# Engineering a nanobody against a thioesterase domain-containing protein

Target, a thioesterase domain-containing protein: MKKDALAGHLGIKLLEVKSGYAKATVKITKQLLNGAGVTHGGTIFSLADVVLAAASNSHGPLALALDVNIHFLKTTKEGAILTATATEDNLTRKTGLYRMEVKDDRDTLIAIAEGLVYRMDN

Starting nanobody, numbered sequentially along the chain: QVQLQESGGGLVQAGGSLRLSCTTSGFTSTTGIMSWFRQAPGEEREFVGRILLSDGDTRYADSVKGRFTISRDNAKNTFYLQMNSLKTEDTAVYYCAARLGDKTGMYWGQGTQVTVSS

Backbone model:
């Protein structure tokens, strides 16, 4: 319940959901910065997580993340518009593997992530 | 605030048909996933089918494929689950659920009971 509210508090919006694919965006406000004045890594991770959840659940059965790794490649600042996508690299009855890319409004790669999900037989 | 309300459940004989409704309010998103799940007593919740909001693409669990159909009526803000050729194994509480583009997380209705008698 509380985790479902986090993306809403951050202002994350889903732009697209298709089978095995999702896209979402967020505008970086002052509240989303870290102590150094750049975009908080948790904000970037939350954006990647939203697209992972949407893409992995797009087939219908519920899916929960088992493992997520992320590499933060470039900093961004207040006013940046970040866009994340998730694409499906592999799907089995019980698992899904997704790649997430986060880019800014100049199409610069900000972060890349990989997520493994457990698919529930629902 | 997002609200989902199921209706149309009841008692039906095997081989019969029933249509469930999921009336929605509190969102206007054209992106997301609307799904039906079911749960029989003592069992885990089971996926039944889903429709993508953007293009209407549908997908069904193997156990109901060919017998159940999801549709929508945008004017009534309602999604339907048409259940044909019902079997006693279809007896369950049926839930609609949504993952929406302008909201976060997953929203669930309260459920409607379907009982299929022999």
């Amino acid at each position: 319940m509380k985790k479902d509210a986090l993306a809403g508090h951050l202002g994350i919006k889903l732009l697209e959901v298709k089978s095995g694919y999702a896209k979402a965006t967020v505008k970086i406000t002052k509240q989303l910065l870290n102590g150094a004045g750049v975009t908080h890594g948790g904000t970037i991770f939350s954006l990647a997580d939203v697209v992972l959840a949407a893409a992995s659940n797009s087939h219908g059965p519920l899916a929960l993340a088992l493992d997520v790794n992320i590499h933060f490649l470039k900093t961004t600042k207040e006013g940046a518009i970040l866009t994340a996508t998730a694409t499906e690299d592999n799907l089995t009855r019980k698992t899904g593997l997704y790649r997430m890319e986060v880019k800014d409004d100049r199409d610069t790669l900000i972060a890349i992530a990989e997520g493994l999900v457990y698919r529930m037989d629902n | 605030q997002v609200q989902l309300q199921e209706s149309g459940g009841g008692l039906v004989q095997a081989g019969g048909s029933l249509r469930l409704s999921c009336t929605t309010s509190g969102f206007t998103s054209t992106t997301g996933i609307m799904s039906w799940f079911r749960q029989a007593p003592g069992e885990e919740r089971e996926f039944v089918g889903r429709i993508l909001l953007s293009d209407g693409d549908t997908r069904y669990a193997d156990s109901v494929k060919g017998r159940f159909t999801i549709s929508r009526d945008n004017a009534k803000n309602t999604f339907y689950l048409q259940m044909n050729s019902l079997k006693t194994e279809d007896t369950a509480v049926y839930y609609c659920a949504a993952r929406l583009g302008d909201k976060t997380g997953m929203y669930w209705g309260q459920g409607t009971q379907v009982t299929v008698s022999s």

All structures and effects on binding described here were predicted by computer, not measured in a laboratory.

## 1. L100T, G101A and D102E

In the nanobody's CDR3, L100 grazed target L14, G101 shared a backbone hydrogen bond with that leucine, and D102 had no consistent partner. The three substitutions pushed predicted binding upward, and this mutant became the parent sequence.

A101 lost the backbone bond, while T100 and E102 stayed peripheral. Elsewhere, binder T31 hydrogen-bonded to the target's L15 backbone, and binder R99 and T104 met target L14 and K13, respectively. The benefit may have come from the loops resettling.

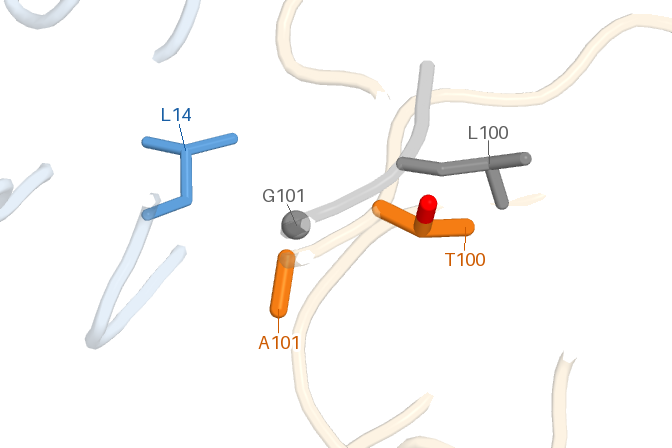
G101A and L100T are shown near target L14, with old side chains gray, new ones orange and target residues blue. Here and below, any dashes link polar atoms that lie close in one sampled model; only those that persist from model to model count as bonds in the text.

## 2. I33Q, R59N and G105N

I33 in CDR1 rested on target S58, R59 in CDR2 lay against target H59 and bonded to its backbone, and G105 in CDR3 brushed target D4. The predicted consequence was greatly weakened binding, so the parent sequence was kept.

Q33 bonded to the target's N57 backbone and N59 retained the bond to target H59, but the pose shifted and binder T31 lost target L14 and L15. New hydrogen bonds apparently could not repay that displacement.

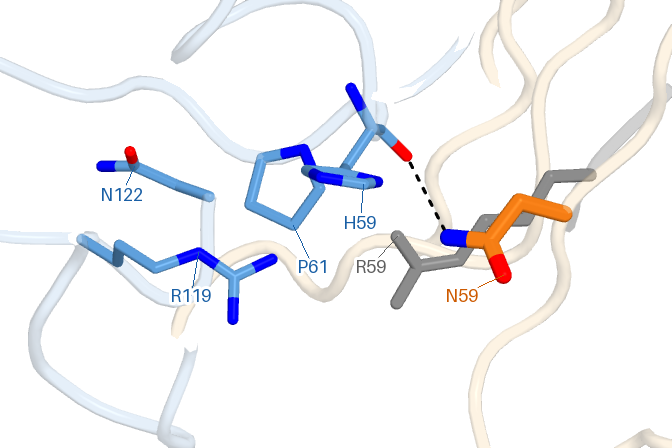
R59N is shown with target H59, P61, R119 and N122.

## 3. D57S and T100L

D57 in CDR2 and T100 in CDR3 made only glancing contact with target S19 and L14, respectively. Owing to these substitutions, the modelled complex weakened sharply, and the mutant was discarded.

S57 had no stable partner, and the restored L100 remained marginal. Binder R99 and T104 lost the packing acquired in mutant 1, although I33 and A101 gained some. Position 100 may influence loop shape, but the contacts did not explain so large a decline.

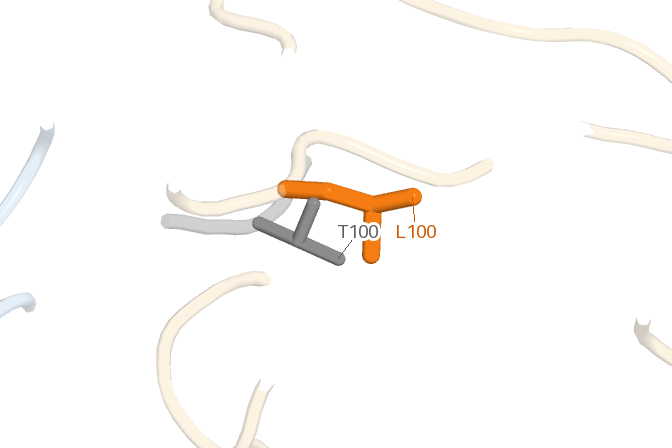
T100L is shown with no target residue near enough to draw.

## 4. G32S and T104N

G32 in CDR1 skimmed target V17, while T104 in CDR3 sat against target K13, L14 and V50. Following the substitutions, predicted binding was severely reduced, and neither was retained.

The nanobody could not be placed reliably, leaving its contacts unknown. A polar amide may suit the leucine and valine poorly, or CDR1 may need the backbone freedom of glycine.

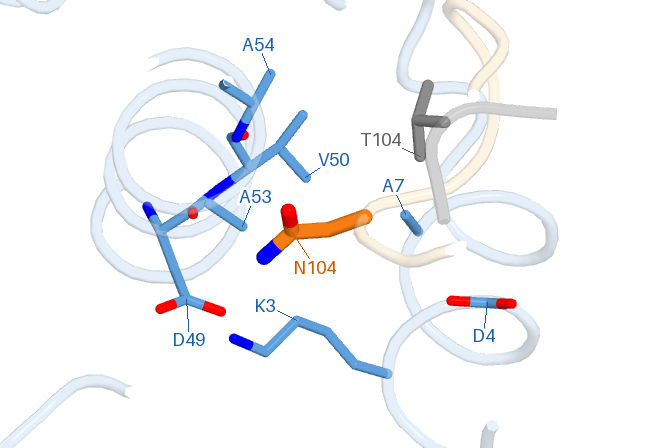
T104N is overlaid on the parent pose, near target D4, A7, D49, V50 and A53.

## 5. R99F and M106F

In CDR3, R99 lay across target L14, A53 and A54, while M106 just reached target M1 and L62. Predicted affinity improved over the parent sequence, and both substitutions were carried forward.

F99 covered the same nonpolar patch, probably a better setting for an aromatic ring than for a charged arginine. F106 settled against target N57 and L62, and binder I33 regained target V17 and N57. Either phenylalanine could have supplied the benefit.

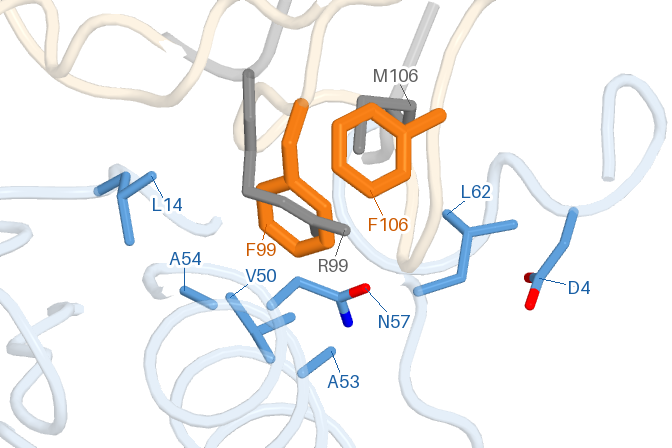
R99F and M106F are shown with target L14, A53, A54, N57 and L62.

## 6. I33Q and F99D

Binder I33 contacted target V17, N57 and S58, and F99 covered target L14, A53 and A54. The pair of substitutions drove predicted binding steeply downward and was rejected.

No dependable binding geometry emerged. Both changes put polar groups where hydrocarbon had been, and stripping water from an aspartate on a nonpolar patch was probably costly.

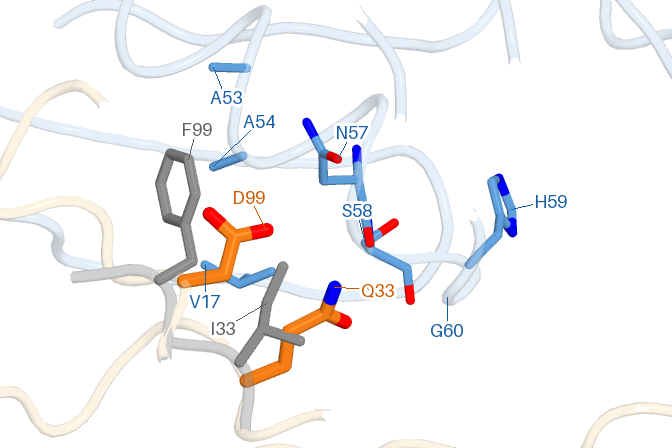
F99D and I33Q are overlaid on the parent pose, beside target V17, A53, A54, N57 and S58.

## 7. T31I and T104A

T31 in CDR1 touched target L14 and L15 and hydrogen-bonded to the L14 backbone. Binder T104 loosely bordered target D4, A7, D49, V50 and A53. The computed consequence was strengthened binding, making this mutant the parent sequence.

I31 made no lasting contact, and A104 stayed lightly engaged. However, binder L52 gained target S58, and binder A101 gained target I12. A smaller residue at 104 may have let its neighbours settle, although the two substitutions were not tested separately.

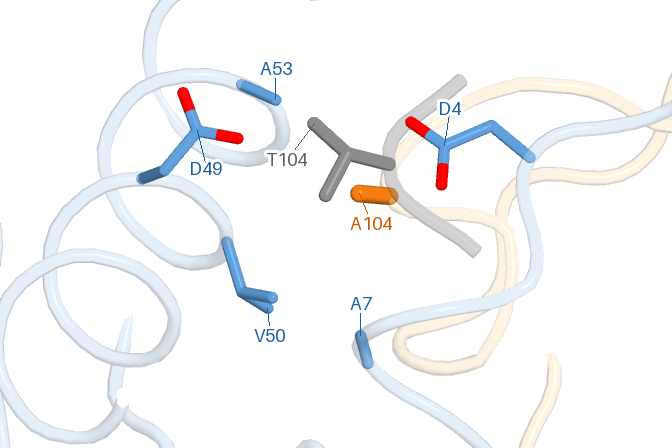
T104A is shown with target D4, A7, D49, V50 and A53.

## 8. R50T and F99L

R50 in CDR2 hydrogen-bonded to target S19 and the S58 backbone, while binder F99 rested on target L14, A53 and A54. Owing to the substitutions, the complex was predicted to weaken, and the parent sequence stood.

T50 touched target G60, and binder R59 took over the lost hydrogen bonds. L99 kept the alanines but no longer reached target L14. Shorter reach at either position plausibly contributed.

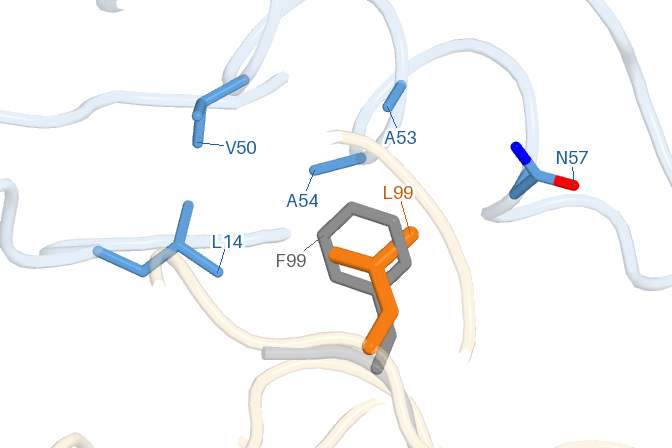
F99L is shown with target L14, V50, A53, A54 and N57.

## 9. A101L, E102S and Y107A

Within CDR3, A101 nestled against target I12, K13 and L14, E102 shared a backbone hydrogen bond with target G8, and Y107 had no regular target partner. Following these substitutions, modelled binding was greatly reduced, and none was kept.

L101 lost target I12, S102 lost the backbone bond, and binder L52 left target V17 and S58, while binder I31 gained target L14 through E16. The bulkier leucine may have repositioned the loop, or Y107 may have supported it internally.

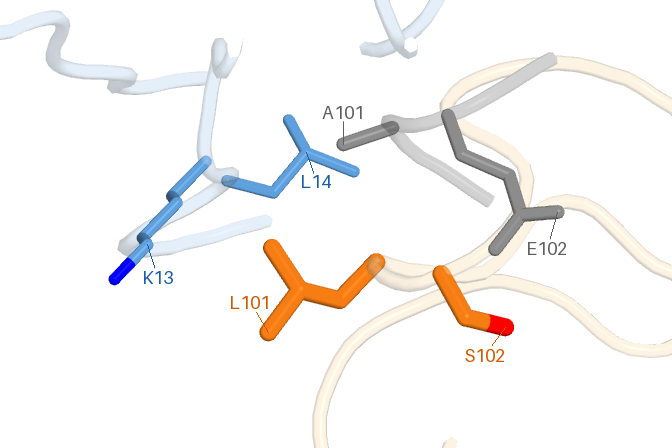
A101L and E102S are shown near target K13 and L14, with the parent laid onto the mutant's pose.

## 10. R50Y and K103Q

Binder R50 bridged target S19 and the S58 backbone, whereas K103 in CDR3 only grazed target D4. Predicted affinity fell far below that of the parent sequence, which was retained.

The mutant's placement was too uncertain to assign contacts. A rigid tyrosine probably could not reproduce the hydrogen bonds of arginine, though removing a lysine near an aspartate may also have mattered.

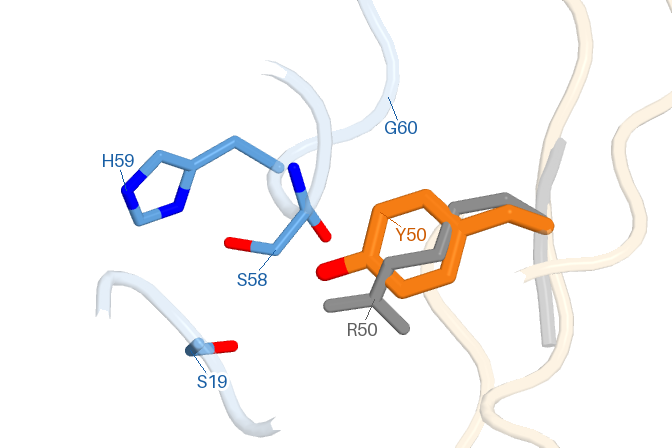
R50Y is overlaid on the parent pose, with target S19, S58, H59 and G60.

## 11. L52F and F99L

L52 in CDR2 leaned on target V17, K18 and S58, and binder F99 on target L14, A53 and A54. These substitutions pushed expected binding downward and were dropped.

F52 added target S19, but neighbouring binder S54 lost its hydrogen bond to the target's V17 backbone. L99 gained target N57 and again lost L14. That repeated loss suggested a value in spanning the whole nonpolar patch.

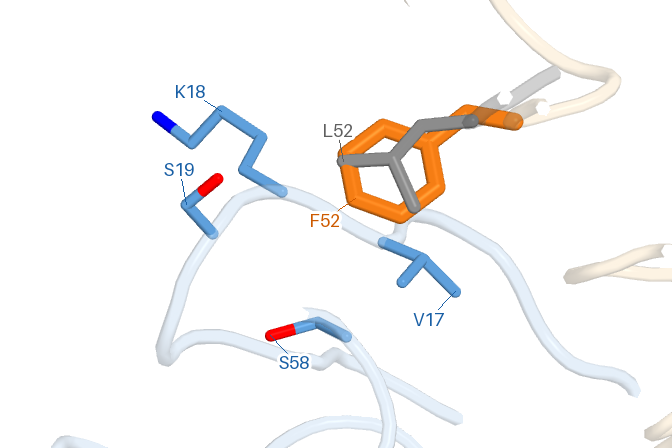
L52F is shown with target V17, K18, S19 and S58.

## 12. G32Y, R50L and R59D

Binder G32 brushed target L14 and V17, and R50 bonded to target S19 and S58. Binder R59 held target H59, close to the target's similarly charged R119. The predicted consequence was much weaker binding, leaving the parent sequence unchanged.

No trustworthy arrangement of the complex was found. Aspartate might have complemented target R119, but any such benefit was apparently outweighed, perhaps because a leucine side chain at 50 cannot form hydrogen bonds.

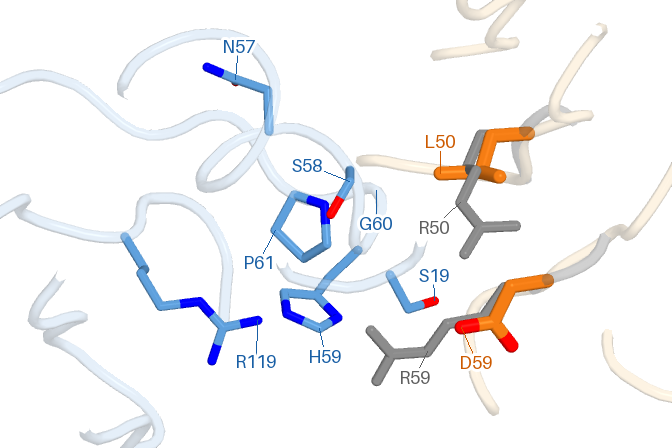
R50L and R59D are overlaid on the parent pose, near target S19, S58, H59 and R119.

## 13. G32Y, F99E and E102Q

Binder G32 bordered target L14 and V17, F99 covered target L14, A53 and A54, and E102 bonded through its backbone to target G8. Owing to the substitutions, the modelled complex weakened drastically, and the mutant was set aside.

Its position on the target was unresolved. As in mutant 6, a carboxylate facing the nonpolar patch was a likely liability, although the accompanying changes could have contributed.

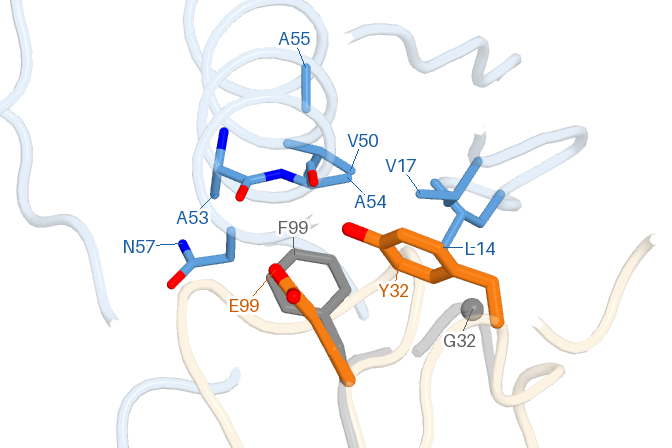
F99E and G32Y are overlaid on the parent pose, beside target L14, V17, A53 and A54.

## 14. G32Y and A104L

Both small binder residues made faint contacts, G32 with target L14 and V17, and A104 with target A7, D49, V50 and A53. Following their enlargement, predicted binding was reduced, so the parent sequence remained.

Y32 pressed against target L14 and V17 and bonded to the L14 backbone, while L104 engaged target V50 and A53. Yet binder R50, L52 and F99 lost target S19, V17 and L14, respectively. The added bulk seemed to compete with established interactions.

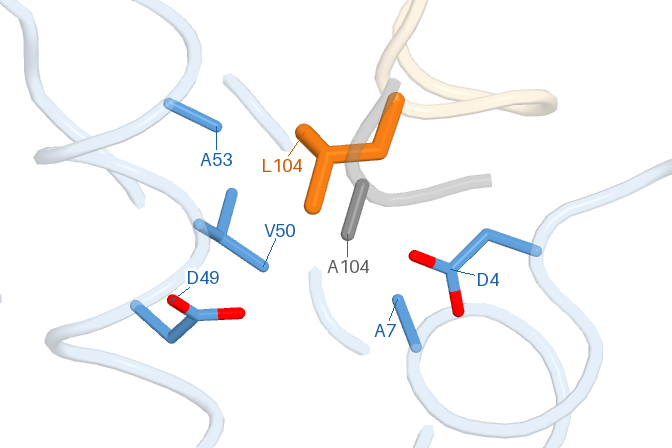
A104L is shown with target D4, A7, D49, V50 and A53.

## 15. G32L and F99W

Binder G32 skimmed target L14 and V17, beside the target patch of L14, A53 and A54 occupied by F99. Computed affinity showed a large decline from the parent sequence, and neither substitution was adopted.

L32 engaged both of the glycine's neighbours, and W99 extended to target N57. Meanwhile, binder L52, A101 and W108 lost target V17, I12 and L62, respectively. Larger central side chains may have lifted the surrounding interface away.

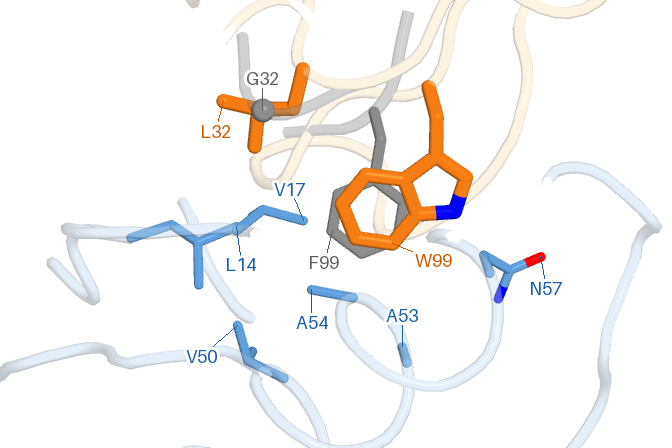
F99W and G32L are shown with target L14, V17, A53, A54 and N57.

## 16. R50Q and S54K

In CDR2, R50 hydrogen-bonded to target S19 and the S58 backbone, and S54 to the target's V17 backbone. Replacing them moved predicted binding downward, and the parent sequence was kept.

Q50 bonded instead to the backbone of target N57 and G60, while K54 merely brushed target L15, E16 and V17. The replacement bonds apparently did not make up for the original network.

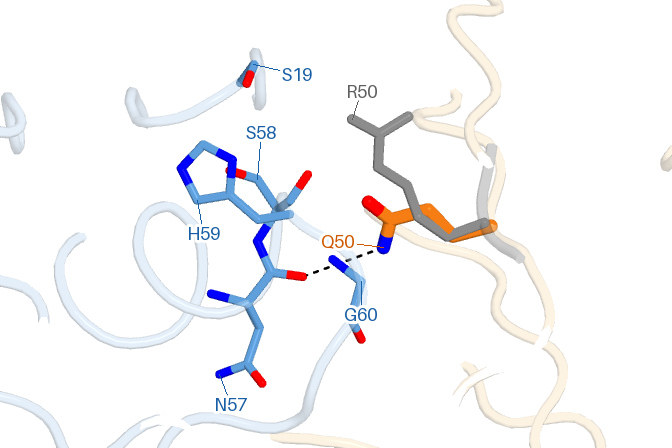
R50Q is shown with target S19, N57, S58, H59 and G60.

## 17. R50E and D55N

Binder R50 linked target S19 and S58, while D55 in CDR2 lightly touched target K18. The expected consequence was greatly weakened binding, and the mutant was not retained.

No reliable bound structure was obtained. A glutamate side chain cannot normally donate a hydrogen bond to a backbone carbonyl as arginine does, which offered a likely reason. D55N may also have removed a weak attraction to target K18.

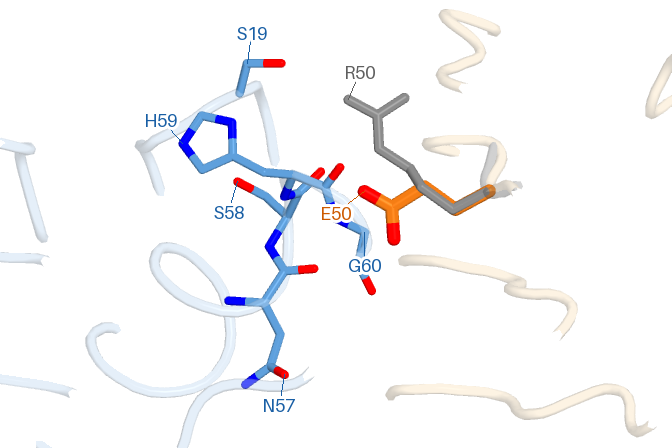
R50E is overlaid on the parent pose, with target S19, N57, S58, H59 and G60.

## The resulting design

Mutant 7 was the best design overall, with a confidently modelled interface and far better predicted binding than the starting nanobody. It carried T31I, R99F, L100T, G101A, D102E, T104A and M106F.

Final sequence: QVQLQESGGGLVQAGGSLRLSCTTSGFTSTIGIMSWFRQAPGEEREFVGRILLSDGDTRYADSVKGRFTISRDNAKNTFYLQMNSLKTEDTAVYYCAAFTAEKAGFYWGQGTQVTVSS

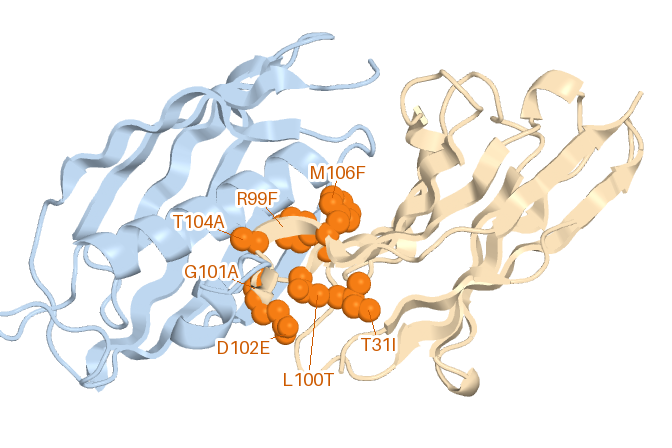
The whole complex is shown with the target pale blue, the binder pale orange and side chains that differ from the start as orange spheres.

## What the predictions favored

Because substitutions always came in groups, preferences at single positions remained inferences. In CDR3, the predictions favored nonpolar side chains of matched size: phenylalanine at 99 over target L14, A53 and A54, phenylalanine at 106 against target N57 and L62, and alanines at 101 and 104. Binder I33 and L52 supplied aliphatic contact around target V17 and S58. The framework aromatics F37, F47 and W108, never varied, covered target G60 through L62.

Among polar interactions, the predictions favored arginine at binder position 50 for reaching target S19 and the S58 backbone. Binder S54, R59 and the E102 backbone added hydrogen bonds to the target's main chain at V17, H59 and G8, respectively.

The binder changes to avoid, on this evidence, were replacing R50 or G32, placing glutamine at 33, putting an acid, leucine or tryptophan at 99, and enlarging 101 or 104. Extra local contact did not improve predicted binding when added bulk displaced established interactions elsewhere.